Designing a nanobody against a bacterial GCN5-related N-acetyltransferase

The target was a bacterial GCN5-related N-acetyltransferase, with this sequence: MYIRIAIDDDLNALATLFDEYRMCLGRESNLKDCKAFIQARLFENDSVIFLAFKSDVPVGFIQLFPSYSTILLKPLWYFDDLFVLEDYRGSGIATALVAKAKELADEAQVVAVRRDNIEGEGFLLI

The starting nanobody, numbered sequentially along its chain, was: QVQLQESGGGLVQAGGSLRLSCAASGSSIRGLPVGWYRQAPGKQREFVAISLPRRAIYAGSVKGRFTISRDNAKNTVYLQMNSLEPEDTAVYYCNVEKETAAYWGQGTQVTVSA

Modelled complex:
Amino acid sequence: MYIRIAIDDDLNALATLFDEYRMCLGRESNLKDCKAFIQARLFENDSVIFLAFKSDVPVGFIQLFPSYSTILLKPLWYFDDLFVLEDYRGSGIATALVAKAKELADEAQVVAVRRDNIEGEGFLLI
Amino acid sequence: QVQLQESGGGLVQAGGSLRLSCAASGSSIRGLPVGWYRQAPGKQREFVAISLPRRAIYAGSVKGRFTISRDNAKNTVYLQMNSLEPEDTAVYYCNVEKETAAYWGQGTQVTVSA
Repeated sequence: MYIRIAIDDDLNALATLFDEYRMCLGRESNLKDCKAFIQARLFENDSVIFLAFKSDVPVGFIQLFPSYSTILLKPLWYFDDLFVLEDYRGSGIATALVAKAKELADEAQVVAVRRDNIEGEGFLLI
Repeated sequence: QVQLQESGGGLVQAGGSLRLSCAASGSSIRGLPVGWYRQAPGKQREFVAISLPRRAIYAGSVKGRFTISRDNAKNTVYLQMNSLEPEDTAVYYCNVEKETAAYWGQGTQVTVSA
């Protein structure tokens, strides 16, 4: 298993993974808009995407996006966009993606926030 | 395949400045994250900074003192190190990751005297 920051050459792989992620969340397939969205993210670098590979096949991602915490008076990164292809789940890929992202946040002294997947909490996802 | 060469290291007094270069060949680094790491004697290699195409991320210990920049036309990334402290003494390495491989330079020595 290999994990690195996504680059421009990963556009097609990321578009496919984002499309699958969105479909798992109930959206229709829209590969063209996924590709355009990710191209903008990679060009602007307004988020950091880690891409996981197994046997040279891209199988998952985590996206980190910057924010700020008024309560903590510190910058923070959200780790909310995490996805692994269904056939590759249960082998520690999601855990490794989170660990890689947290390692970067710790080294940069940025607070890492991962929203618990609390469906029905009333303020975020129902 | 990417080949990386660091340069610009040397001996400097505490409070001084150095500019390191990471020159790449064999492939363009345009659009690639380029990382800087350092290793002091008897210690593990530690993260210093990473250049993304349009922003940078710094280790907390160097933030505000080090600035990373890139010149895509020269296929080179720079690390400007200001307000150097003896604790910054290390061999500095750059790296690039693409596909499923990491590429490292051979390092440049930075020594900061009290």

Every structure here was computed, and every outcome is a model's prediction about the interface, unconfirmed by experiment.

We begin in the binder's CDR3, with T to L at position 100. The threonine lay against the target's Y2, F53 and D56 and hydrogen-bonded to D56. This variant scored far below the starting design. Leucine reached the same three residues but had no hydroxyl for the bond, and its binder neighbours E99 and A101 lost their backbone bonds to the target's R4 and Y2. The small polar side chain probably helped seat the whole loop.

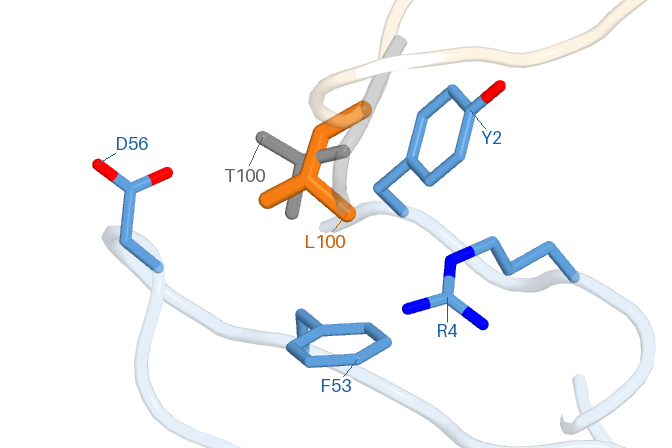
T to L at binder position 100 beside target Y2, R4, F53 and D56, with the old side chain gray, the new one orange and target residues blue. Dashes in these pictures mark polar contacts in a single prediction; the description keeps to bonds found in a majority of the models.

In the same loop came E to K at position 97, where the glutamate hydrogen-bonded to the target's Y2 and rested on R4. The result fell far below the starting design. The model could not place the lysine with confidence. A positive charge beside the target's arginine was a likely source of trouble.

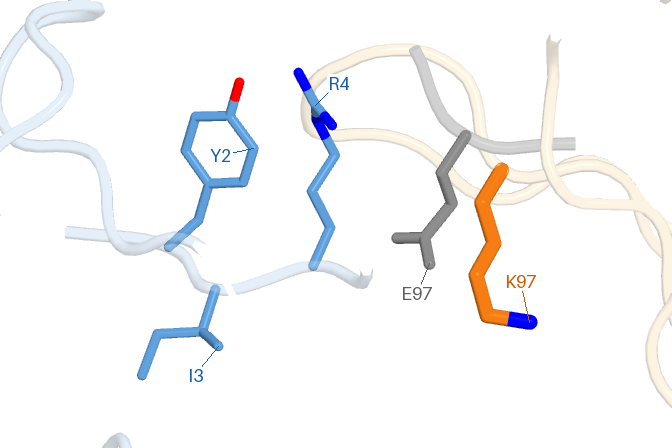
E to K at binder position 97, with target Y2, I3 and R4.

A CDR2 variant combined P to Q at position 53 with R to M at position 55. Both old residues leaned on the target's N45, and the arginine also bonded to its backbone. The pair scored above the start and became the current lead. The binder's Q53 made a backbone hydrogen bond to N45, while M55 kept the packing without the arginine's bond. Removing proline may have freed the backbone to bond, but neither substitution can be credited alone.

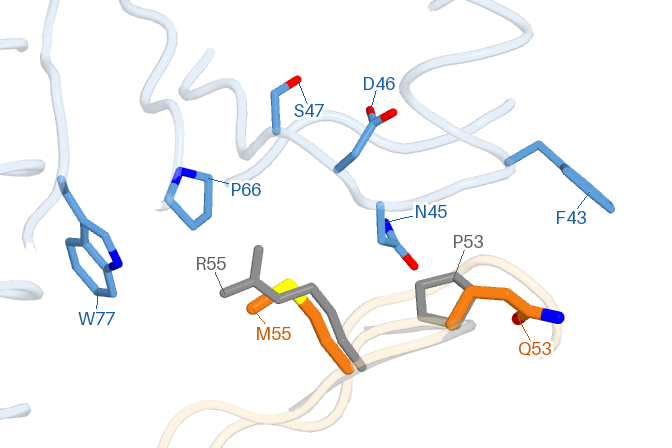
P to Q at binder position 53 and R to M at 55, with target F43, N45, D46, S47, P66 and W77.

In CDR1, P to N at position 33 replaced a ring that sat against the target's I5 and I7. This scored above the current lead and was carried forward. The asparagine hydrogen-bonded to the backbone of target I5. Meanwhile the binder's Q53 traded its N45 bond for one to D8, and its R54 formed a salt bridge with D8. Although some packing was lost, a polar group seemed to suit this accessible stretch of target backbone.

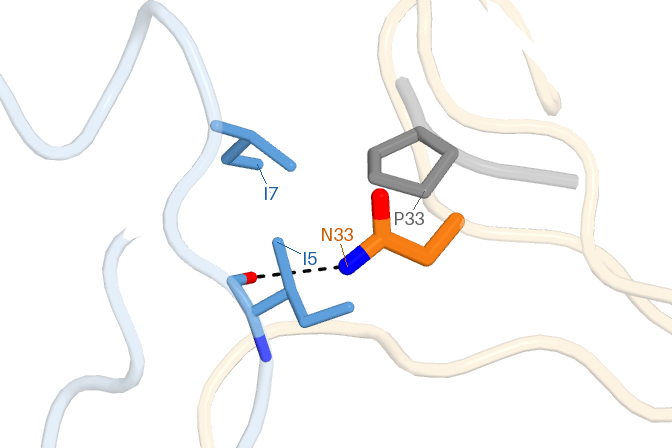
P to N at binder position 33, with target I5 and I7.

Next came M to S at position 55 with E to Y at position 99. The methionine packed against the target's N45, and the glutamate's backbone bonded to R4. The variant scored level with the current lead, which stayed in place. Serine only grazed N45, whereas tyrosine kept the R4 bond, lay against target F53 and D56, and bonded to D56's backbone. A loss and a gain may have cancelled, or neither mattered much.

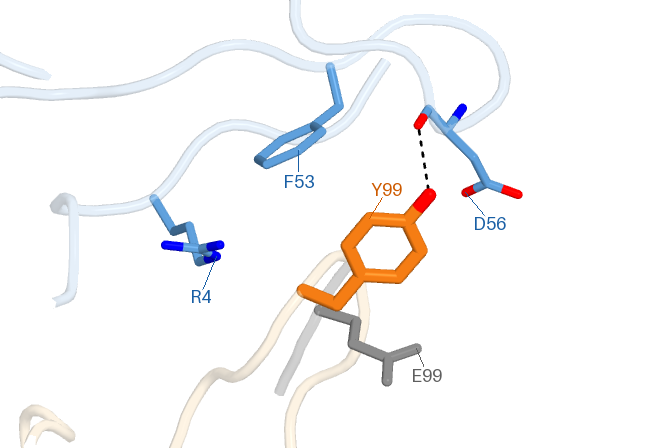
E to Y at binder position 99, with target R4, F53 and D56.

Another variant paired E to R at position 99 with T to P at position 100, the residues bonded to the target's R4 and D56 respectively. It landed far below the current lead. Arginine gained a salt bridge to D56 and packed on target Y2 and F53, but the R4 bond disappeared, proline scarcely reached the target, and the binder's E97 let go of Y2. Proline's ring may have distorted the loop, though the pairing left the cause open.

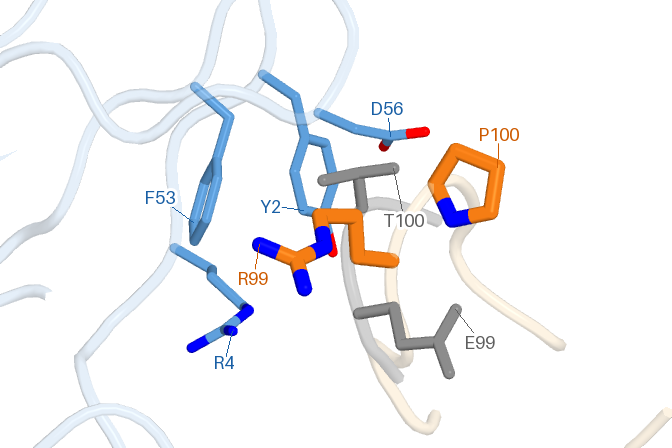
E to R at binder position 99 and T to P at 100, with target Y2, R4, F53 and D56.

G to R at position 31 was then combined with E to I at position 97. The CDR1 glycine just brushed the target's I7, while the glutamate held Y2 and R4. Together they scored far below the current lead. The arginine found a salt bridge with target D9, but isoleucine only packed against Y2 and R4, and the binder's A101 also lost its bond to Y2. Weakened CDR3 bonding plausibly outweighed the new bridge, although either substitution could have done harm.

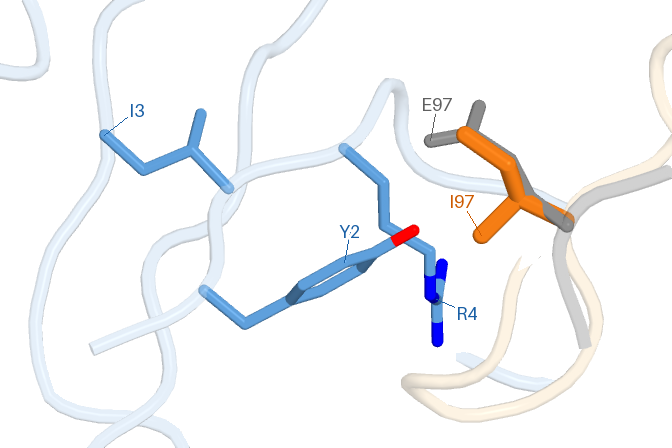
E to I at binder position 97, with target Y2, I3 and R4.

E to S at position 97 put a small hydroxyl in place of the carboxylate that faced the target's Y2 and R4. This scored below the current lead. Serine preserved both the Y2 hydrogen bond and the R4 packing, so the contacts alone did not explain the drop. Glutamate's negative charge near the arginine may have mattered, which would also fit the lysine and isoleucine variants.

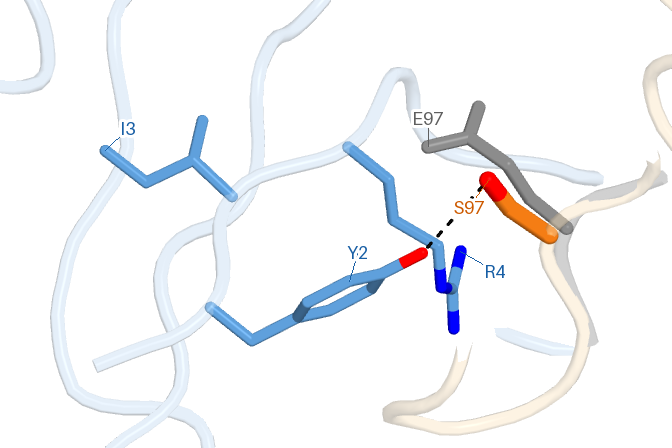
E to S at binder position 97, with target Y2, I3 and R4.

Back in CDR2, I to N at position 57 changed a side chain nestled against the target's W77 and L104. The variant came out far below the current lead, and its placement on the target was uncertain. Those two residues offered a hydrophobic surface, where an amide would probably shed water without finding a bonding partner.

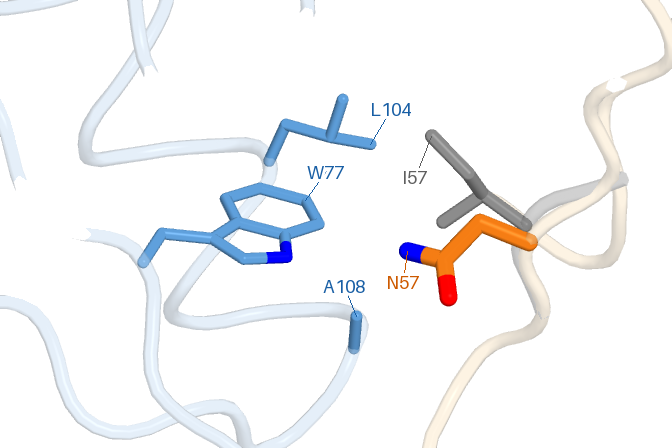
I to N at binder position 57, laid onto the earlier design's pose, with target W77, L104 and A108.

Q to Y at position 53 came together with A to V at position 101. The glutamine bonded to the target's D8, and the alanine's backbone to Y2. This combination scored below the current lead. Tyrosine packed against target F43 and made a backbone bond to N45, but both the glutamine's bond and the binder R54's bridge to D8 were gone. Valine kept only a faint contact with Y2. Added bulk at either site could have displaced these polar interactions.

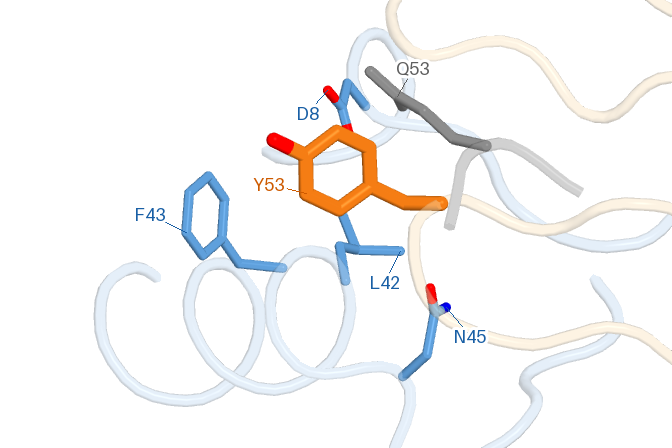
Q to Y at binder position 53, with target D8, L42, F43 and N45.

R to S at position 30 altered a CDR1 residue with no lasting target contact. The variant scored on a par with the current lead and was not kept. Serine did not engage the target either, so this position apparently contributed little.

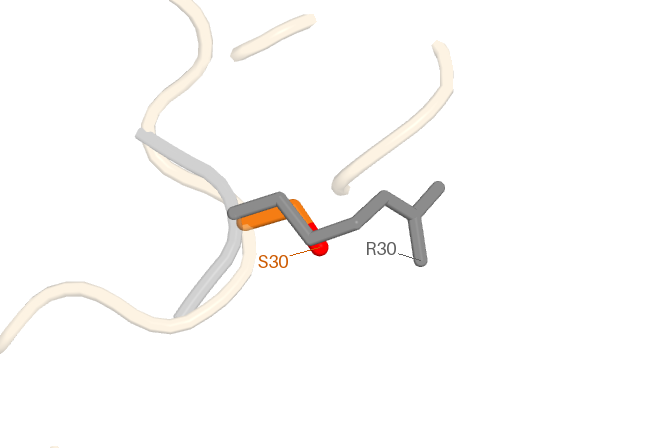
R to S at binder position 30, with no target residue near enough to draw.

At the far end of CDR2, A to E at position 59 replaced an alanine that grazed the target's E107 and A108. It scored below the current lead. The glutamate made only a glancing contact with E107, and repulsion between the two acids was a reasonable explanation.

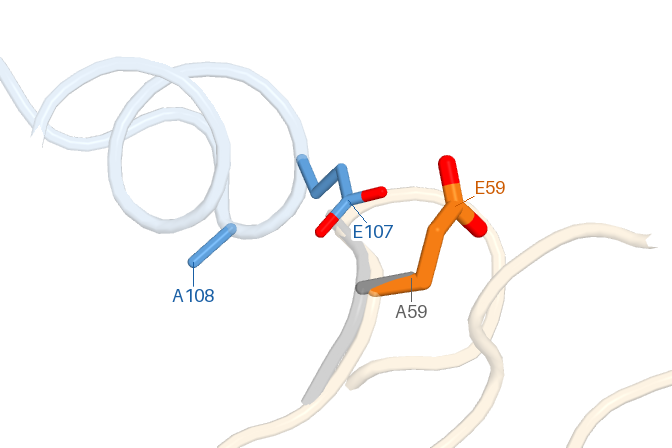
A to E at binder position 59, with target E107 and A108.

E to D at position 99 shortened a residue whose backbone bonded to the target's R4. The variant tied with the current lead, which was retained. Aspartate kept that bond, as one might expect of an interaction made by the main chain.

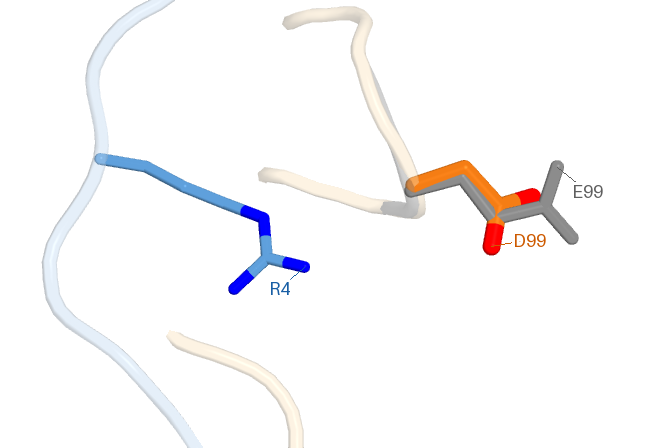
E to D at binder position 99, with target R4.

I to R at position 57 was tried with A to S at position 101. The isoleucine packed against the target's W77 and L104, and the alanine's backbone bonded to Y2. The pair fell far below the current lead, with no reliable position for either new residue. A charge on the hydrophobic patch was the likelier culprit, given the asparagine result, but the serine's effect was not separated.

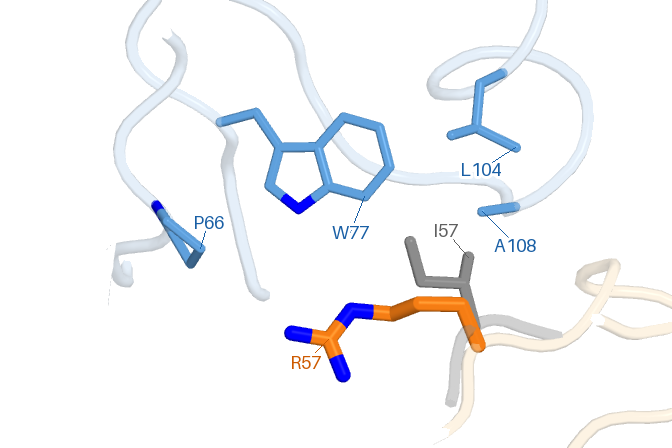
I to R at binder position 57, laid onto the earlier design's pose, with target P66, W77, L104 and A108.

Then came L to I at position 32 and Y to W at position 58. The leucine lightly touched the target's I7, as the tyrosine did E107 and A108. This variant scored about even with the current lead and was set aside. Isoleucine packed against I7, while tryptophan remained peripheral. The binder's G31 gained a backbone bond to target D8, and its N33 switched from I5 to A6, but its Q53 lost the D8 bond. The changes looked like an even trade.

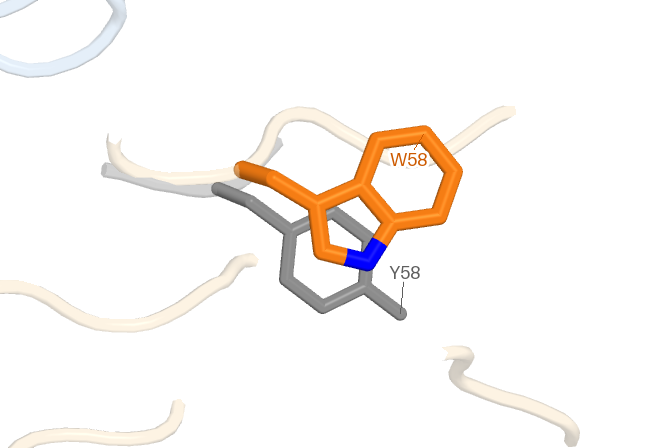
Y to W at binder position 58, with no target residue near enough to draw.

Y to L at position 58 put a smaller side chain where the tyrosine skimmed the target's E107 and A108. It scored above the current lead and took its place. Leucine itself hardly touched A108. Elsewhere in the binder, G31 bonded backbone to backbone with target D8, L32 packed against I7 and N33 moved its bond to A6, while R54 lost its D8 bridge and a bond to L42. The benefit was probably indirect, but similar CDR1 shifts had brought no gain in the preceding variant, so the contacts did not fully explain it.

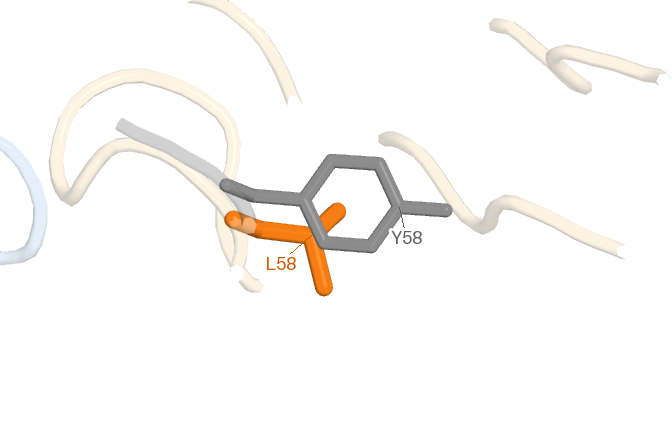
Y to L at binder position 58, with no target residue near enough to draw.

R to K at position 54 changed a CDR2 residue lying across the target's F43, E44 and N45, bonded to F43's backbone and, through its own backbone, to N45. The variant scored much like the current lead and was not adopted. Lysine kept the packing and the N45 bond, exchanging the F43 bond for a salt bridge with E44. Either long, positive side chain appeared to serve.

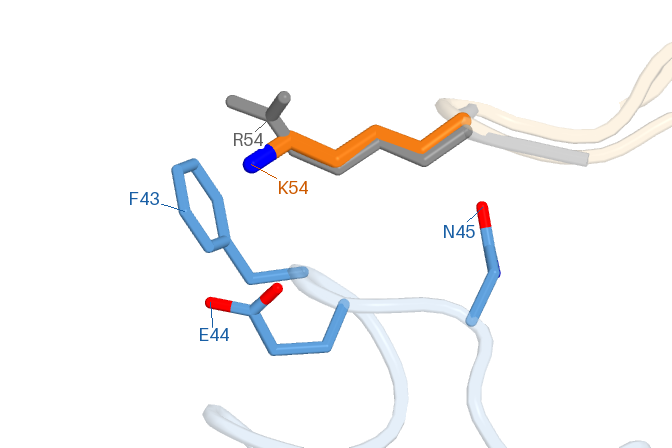
R to K at binder position 54, with target F43, E44 and N45.

Q to T at position 53 was paired with E to R at position 99. In the current lead, these residues bonded through their backbones to the target's N45 and R4 respectively. The variant scored neither above nor below it, and the lead stood. Both bonds survived, though the binder's L52 slipped off N45. Arginine's being tolerated here suggested that proline at 100 had caused the earlier drop.

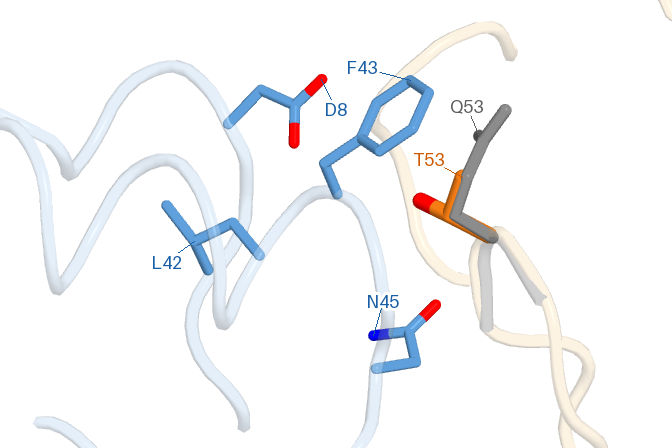
Q to T at binder position 53, with target D8, L42, F43 and N45.

The best design therefore carried P to N at position 33, P to Q at 53, R to M at 55 and Y to L at 58. It scored far above the start, with a confidently predicted interface, and its sequence was: QVQLQESGGGLVQAGGSLRLSCAASGSSIRGLNVGWYRQAPGKQREFVAISLQRMAILAGSVKGRFTISRDNAKNTVYLQMNSLEPEDTAVYYCNVEKETAAYWGQGTQVTVSA

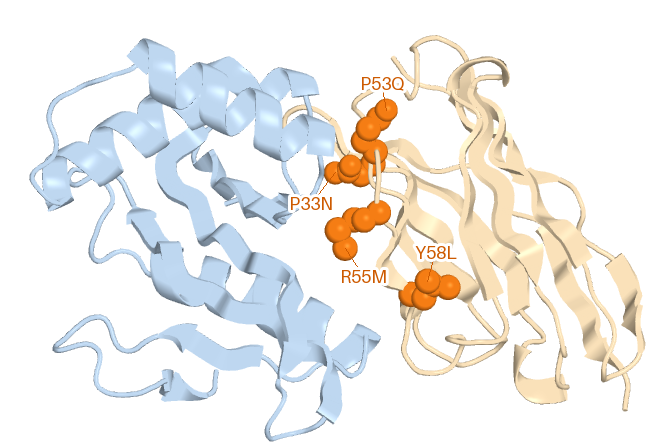
The final complex, with the target pale blue, the binder pale orange and the side chains that differ from the start as orange spheres.

So what did this target want from a binder? The predictions favored hydrophobic packing on its W77 and L104, supplied by the binder's I57, with framework F47 alongside against L104 and E107. Around the target's Y2, R4, F53 and D56, they favored an acid at binder position 97 and a small hydroxyl-bearing residue at 100, with backbone bonds from 99 and 101. Alanine was the safest choice at 101, though its replacements were never tested alone.

Along the target's A6 to D8, the predictions favored hydrogen bonds to the backbone, from the binder's G31 and a polar N33. Near the target's F43 to N45, they favored glutamine at binder position 53 together with methionine at 55, and accepted arginine or lysine at 54. Leucine was preferred at 58, while 30 and 99 tolerated change.

The things to avoid, by these predictions, were polar or charged side chains at binder position 57, loss of the acid at 97, leucine and probably proline at 100, and an acid at 59 beside the target's E107. A new salt bridge did not make up for disturbing the CDR3 hydrogen bonds.